The target is a bacterial DUF2019 domain-containing protein.

Target sequence: MKRVKLRNLSVEQLVQLFADLSVQQDMAMMAMLQGDINKLYWKIEAVEDELKARPGDQRSALLPLYNHKNMQVRLKAAHATLALQPQTARAQLEAIAASGWQPQAGDAGMSLLSLDRGIYKPK

Starting minibinder: MKKVEIALKFLELLKENQEFYMGNEPSKDKLEELIEKFKKVKDEKEFEEAAEEVEEGYGFQHFKFVFKTLKEE

Computed backbone of the complex, before any changes:
Amino acid sequence: MKRVKLRNLSVEQLVQLFADLSVQQDMAMMAMLQGDINKLYWKIEAVEDELKARPGDQRSALLPLYNHKNMQVRLKAAHATLALQPQTARAQLEAIAASGWQPQAGDAGMSLLSLDRGIYKPK
Amino acid sequence: MKKVEIALKFLELLKENQEFYMGNEPSKDKLEELIEKFKKVKDEKEFEEAAEEVEEGYGFQHFKFVFKTLKEE
Repeated sequence: MKRVKLRNLSVEQLVQLFADLSVQQDMAMMAMLQGDINKLYWKIEAVEDELKARPGDQRSALLPLYNHKNMQVRLKAAHATLALQPQTARAQLEAIAASGWQPQAGDAGMSLLSLDRGIYKPK
Repeated sequence: MKKVEIALKFLELLKENQEFYMGNEPSKDKLEELIEKFKKVKDEKEFEEAAEEVEEGYGFQHFKFVFKTLKEE
């Protein structure tokens, strides 16, 4: 088994894992591999939760991923930092929505709409 | 339950904005199915079950936003 305890990883290693898992999820979504999509959803959530639990909330370390080449990584990084950097993360979601790169553009657009309608408050 | 009201508002919003979905997923029929499921929710356990089906099923971040937050309230 290749599972690593997240508590043993550095912040930098957690950021890289977040990106790698997000790329894998993008590929699983393109291949319509539902089991992998679901597993990766929870694995990515665990990495975010570990970063959040670190002193000072280390999700801010995901901000450089806004420049990642993969759109799913960009999308997930923007969502994960929305509570910490609301204006910056929102600007990133707007950029993704304007890109036309599906499915991430549509996903970002719906998140923006949900924020504007007050349906969701980032934590 | 107030969280059910919010979930229904969100699902109706999705149905009204189908142009954001690639490949028509979730379909309008699927969204109507989910709306009816949430209308029947009576307690926290039923809410969590319905929310997790939406939250994990499509890989979409906007689902995660709404339903993870509502489960935690």

All structures and binding effects described here are computed, not measured.

## Mutant 1

With aspartate in place of Glu56 and serine in place of Thr69, the binder's predicted affinity holds steady. Asp56 gives up packing and a hydrogen bond with target Trp42, but its backbone bonds to target Asn38. Ser69 loses contact with target Tyr120. The lost contacts appear dispensable here, and the starting design stays.

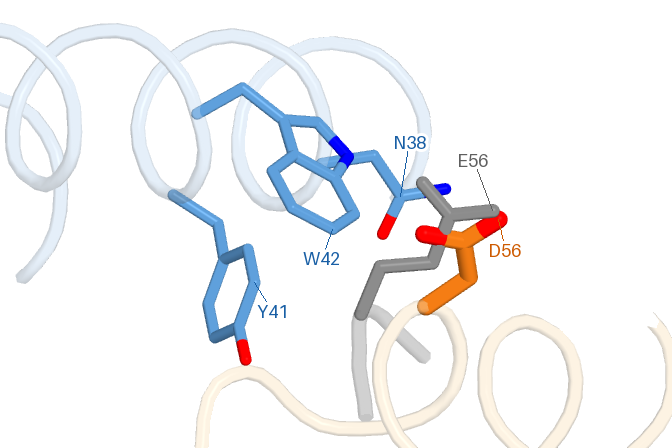
Aspartate in place of Glu56 near target Asn38, Tyr41 and Trp42, with the old side chain gray, the new orange and target residues blue. The close-ups each come from a single predicted structure, whose polar contacts are dashed; the text follows the consensus of the predictions, so the two can differ.

## Mutant 2

Modeling suggests that, with asparagine in place of Lys64, the binder retains its affinity. The salt bridge to target Glu48 disappears, while Asn64 lies against target Tyr41 and Trp42 and bonds to Tyr41 through its backbone. The exchange seems even and is not kept.

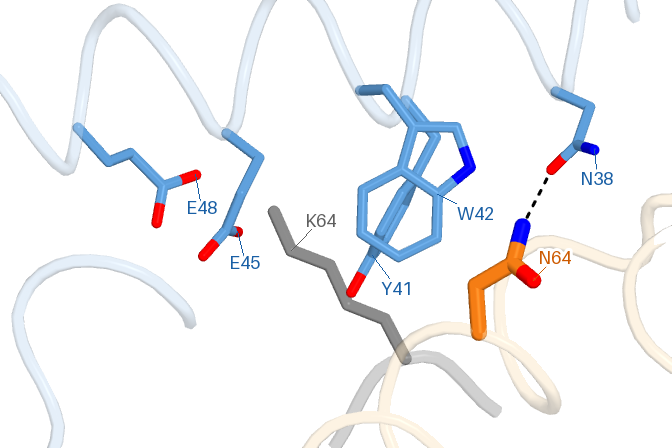
Asparagine in place of Lys64, with target Tyr41, Trp42, Glu45 and Glu48.

## Mutant 3

Tyrosine in place of Phe20 and isoleucine in place of Met22 are evaluated together, and the prediction is neutral. In this binder loop, Phe20 rests on target Gly106, Gly109 and Met110, whereas Tyr20 only grazes the surface. Ile22 preserves the contact with target Gln102. Neither is retained.

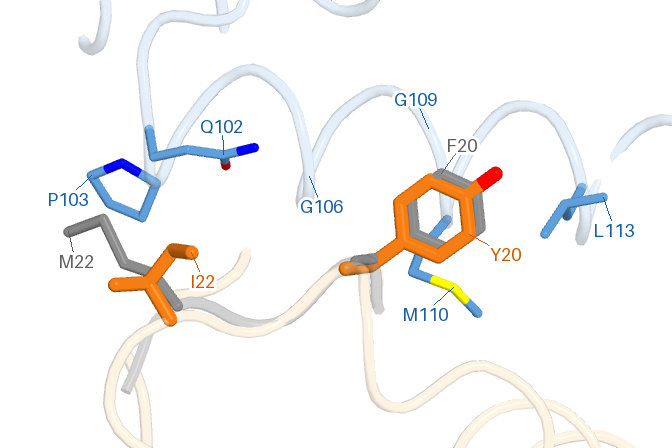
Tyrosine in place of Phe20 and isoleucine in place of Met22, near target Gln102, Gly106 and Met110.

## Mutant 4

The binder receives tryptophan in place of Phe20, and its expected affinity is essentially unchanged. The larger ring finds no stable contact with the target, which suggests that the original ring contributes little.

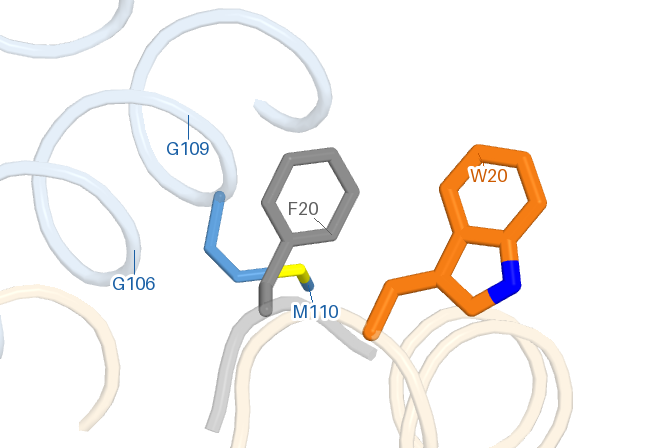
Tryptophan in place of Phe20, with target Gly106, Gly109 and Met110.

## Mutant 5

With isoleucine in place of Phe20, modeling indicates that the binder keeps its affinity. Ile20 touches only target Met110, so an aromatic ring seems unnecessary. The starting sequence remains the best design so far.

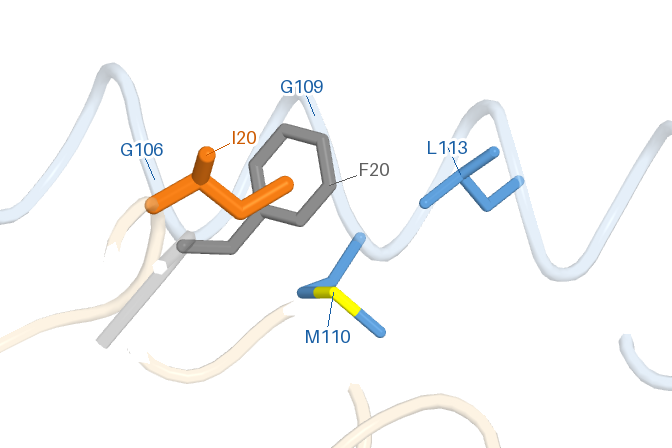
Isoleucine in place of Phe20, with target Gly106, Gly109 and Met110.

## Mutant 6

Phenylalanine in place of Glu55 is assessed, and the predicted effect on binding is strongly favorable. The glutamate's hydrogen bond to target Tyr41 is lost, but Phe55, on the binder's third helix, packs against both Tyr41 and its neighbor Trp42. A nonpolar ring probably covers this aromatic patch better than a carboxylate can. Binder Glu56 and Lys64 also gain hydrogen bonds to target Asn38. This becomes the best design so far.

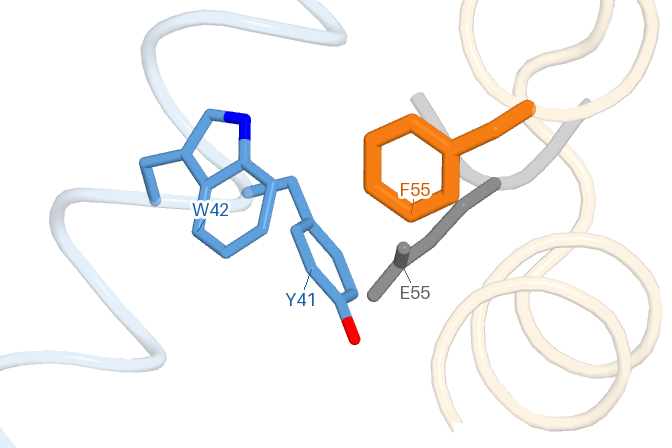
Phenylalanine in place of Glu55, with target Tyr41 and Trp42.

## Mutant 7

With proline in place of His62, the binder's predicted affinity falls sharply. His62, in the fourth helix, bonds to target Asp107 through both backbone and side chain. Proline has neither an amide hydrogen nor a polar side chain, and both bonds vanish, along with contact to target Ser111. These losses plausibly explain the drop, and His62 stays.

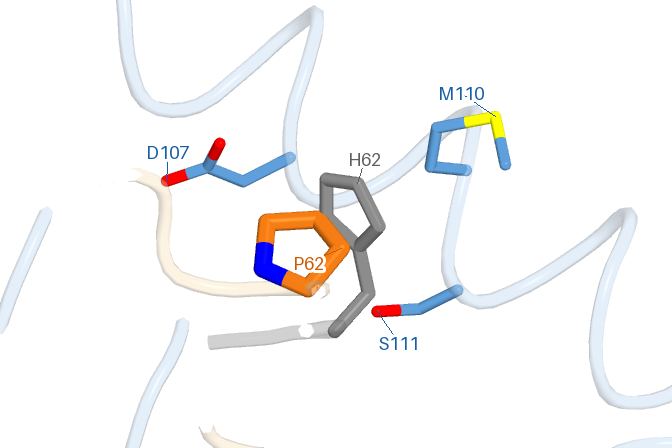
Proline in place of His62, with target Asp107, Met110 and Ser111.

## Mutant 8

Modeling suggests that, with aspartate in place of Phe55 and arginine in place of Lys68, the binder loses much of its affinity. Arg68 adds a salt bridge to target Asp49, but both positions lose their packing on target Tyr41 and Trp42. Uncovering those rings is a likely cause, though the two effects cannot be separated. Both replacements are dropped.

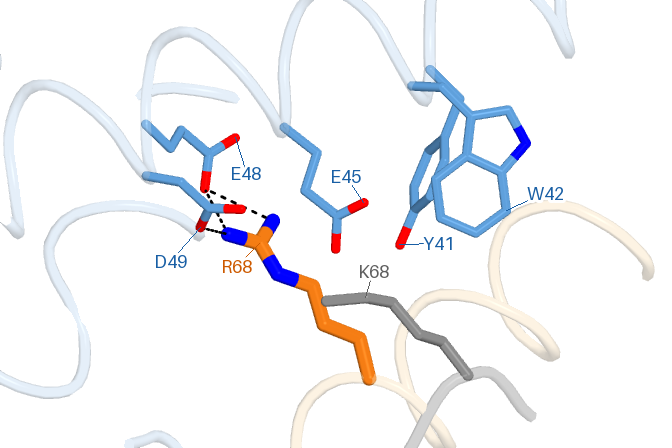
Arginine in place of Lys68, with target Tyr41, Trp42, Glu45 and Asp49.

## Mutant 9

Asparagine in place of Gln61 is evaluated, and the prediction is unfavorable. Asn61 preserves the hydrogen bonds to target Lys76 and Asp107 but no longer reaches target His79. Glutamine's extra methylene seems to matter for filling this site, and Gln61 stays.

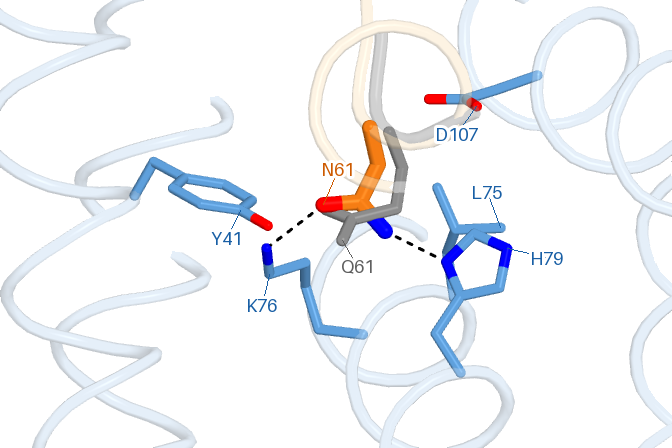
Asparagine in place of Gln61, with target Lys76, His79 and Asp107.

## Mutant 10

The binder takes isoleucine in place of Leu13 and tyrosine in place of Phe20, and its computed affinity drops steeply. Ile13, in the first helix, keeps target Leu113 and Arg117 but loses Met110, while Tyr20 settles on target Gly106 and Met110. Since tyrosine was tolerated in mutant 3, suspicion falls on the β-branched isoleucine, without proof. The pair is discarded.

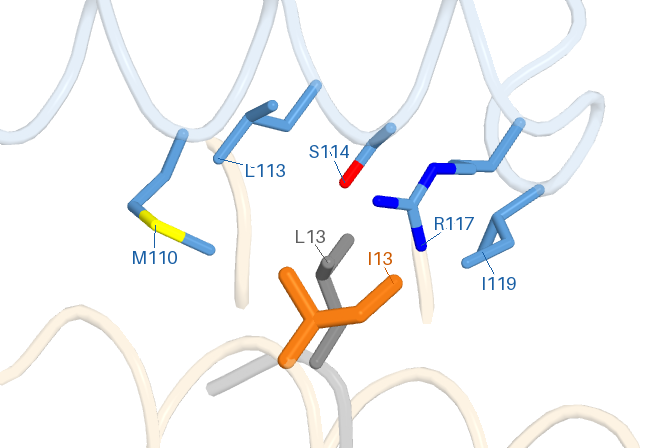
Isoleucine in place of Leu13, with target Met110, Leu113 and Arg117.

## Mutant 11

With aspartate in place of Glu56 and proline in place of Gly57, modeling indicates a large loss of affinity. Position 56 loses its hydrogen bonds to target Gln34 and Asn38, and binder Phe55 leaves the aromatic patch. Proline may distort the end of the third helix, although the shorter acid could share the blame. Neither is kept.

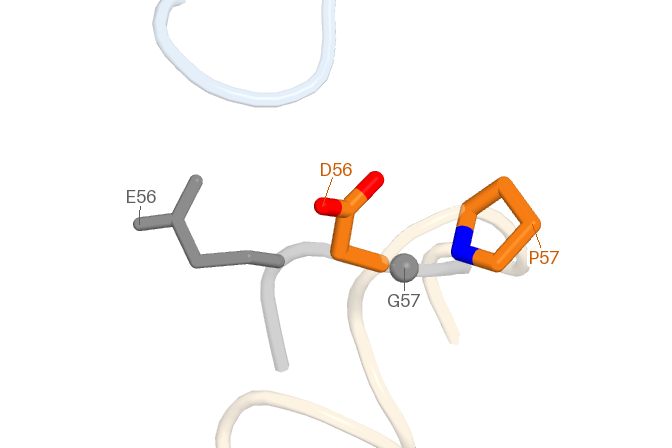
Aspartate in place of Glu56 and proline in place of Gly57, with the old binder laid onto the new pose.

## Mutant 12

Valine in place of Phe20 and glutamate in place of Phe65 are assessed together, and the predicted effect is favorable. Glu65 keeps the packing on target His79 and Tyr120 and adds hydrogen bonds to target Tyr41 and Tyr120, whose hydroxyls suit a carboxylate. Val20 rests on target Gly106 and Met110, where the ring had drifted almost out of contact. Either replacement may contribute, and both enter the best design so far.

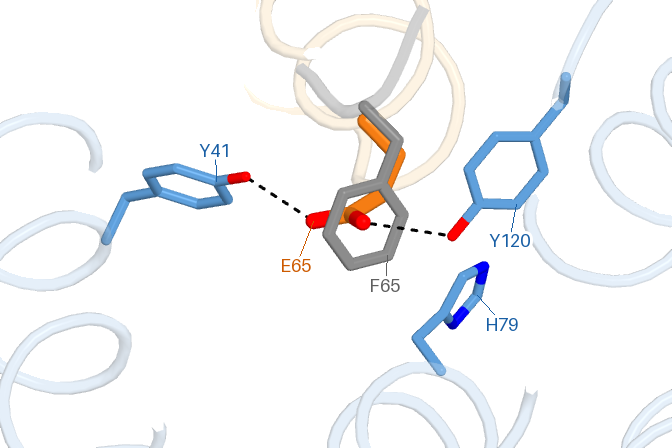
Glutamate in place of Phe65, with target Tyr41, His79 and Tyr120.

## Mutant 13

With threonine in place of Glu56 and tyrosine in place of Gly57, the binder's expected affinity falls greatly. The hydrogen bonds from position 56 to target Asn38 disappear, Tyr57 finds no partner, and the binder shifts on the target. This helix end may need glutamate's reach, glycine's flexibility or both, and it is left as it was.

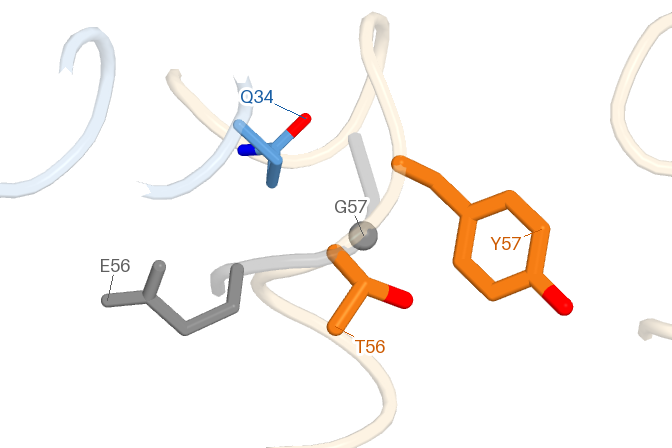
Threonine in place of Glu56 and tyrosine in place of Gly57 near target Gln34, with the old binder laid onto the new pose.

## Mutant 14

Modeling suggests that, with leucine in place of Phe10 and tyrosine in place of Leu13, the binder loses considerable affinity. Leu10 only brushes target Ile119, on which the phenylalanine rested. Tyr13 keeps leucine's partners, but binder Asn17 and Val20 lose target Met110. Changed side-chain sizes may unsettle the first helix, and the pair is rejected.

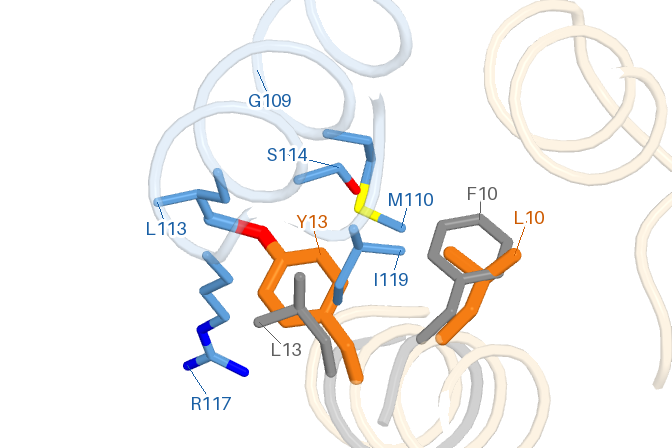
Leucine in place of Phe10 and tyrosine in place of Leu13, with target Met110, Leu113, Arg117 and Ile119.

## Mutant 15

Asparagine in place of Tyr21 and tyrosine in place of Phe67 are evaluated, and the prediction is favorable. Tyr67 packs on target Trp42, whereas Phe67 had no steady contact. Asn21 gives up only a marginal touch on target Met110. Binder Glu16 gains a salt bridge to target Arg117, while binder Phe55 leaves Tyr41 and Trp42. The benefit cannot be assigned to one replacement, and both join the best design so far.

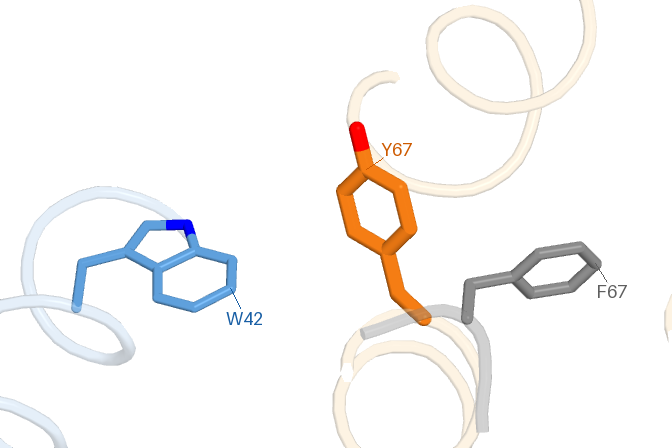
Tyrosine in place of Phe67, with target Trp42.

## Mutant 16

The binder is given methionine in place of Lys64 and aspartate in place of Glu72, and its predicted affinity falls sharply. Met64 stays against target Tyr41 but loses lysine's hydrogen bond to target Asn38. The shorter Asp72 scarcely reaches target Lys123. Either loss could matter, and neither replacement is kept.

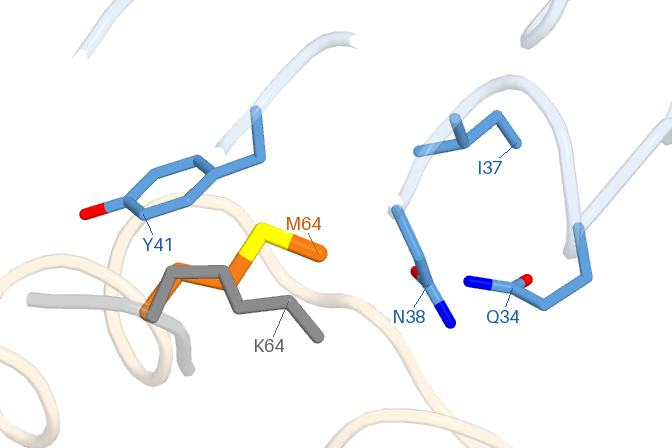
Methionine in place of Lys64, with target Asn38 and Tyr41.

## Mutant 17

With isoleucine in place of Leu70 and aspartate in place of Glu72, modeling indicates a large loss of affinity. Position 70 has no steady target contact either way, while Asp72 loses target Lys123. Asp72 is shared with mutant 16, which implicates it, but it is never tested alone, and one lost contact hardly explains so large a drop. Both are discarded.

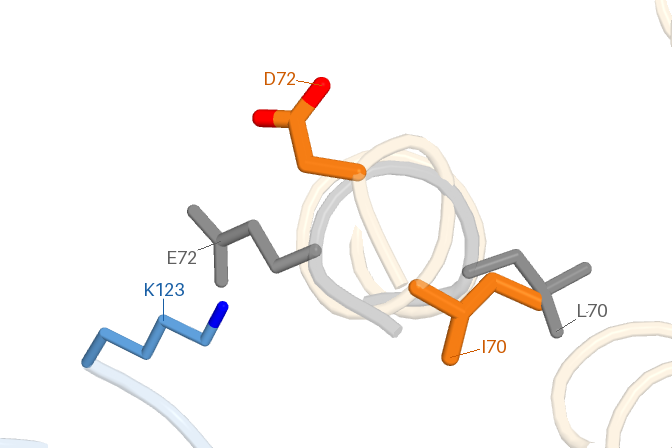
Isoleucine in place of Leu70 and aspartate in place of Glu72, near target Lys123.

## What the predictions favor

The best design overall is mutant 15, carrying Val20, Asn21, Phe55, Glu65 and Tyr67. Its interface is modeled with confidence, and its predicted binding is far better than that of the starting design.

Final sequence: MKKVEIALKFLELLKENQEVNMGNEPSKDKLEELIEKFKKVKDEKEFEEAAEEVFEGYGFQHFKEVYKTLKEE

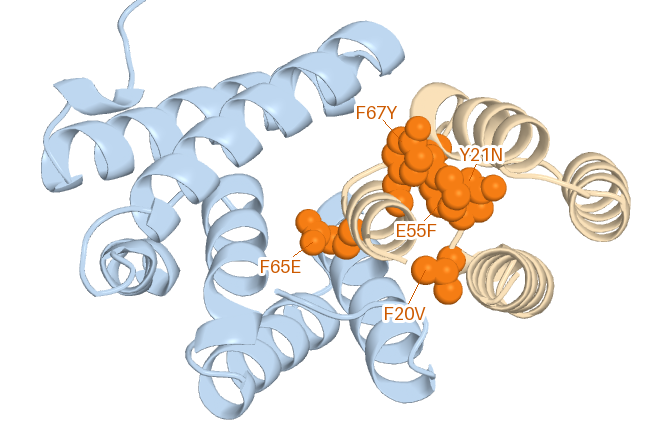
The final complex, with the target pale blue, the binder pale orange and side chains that differ from the start as orange spheres.

The predictions favor an aromatic side chain against target Trp42, supplied first by binder Phe55 and finally by Tyr67. They also favor a polar core on the binder's fourth helix: Gln61 long enough to reach target His79, His62 bonded to target Asp107, and Glu65 between target Tyr41 and Tyr120. Binder Glu56 and Lys64 hydrogen-bond to target Asn38, while binder Lys68 and Glu72 meet the opposite charges of target Glu45 and Lys123.

On the first helix, the models prefer Phe10 against target Ile119 and Leu13 against target Met110 and Leu113. Binder position 20 is permissive, and a small nonpolar residue suffices.

Proline at binder position 62 and a shorter amide at 61 are predicted to weaken binding. An acid at 55, proline or a bulky ring at 57, and aspartate at 72 also look best avoided, though their large predicted losses all come from paired replacements.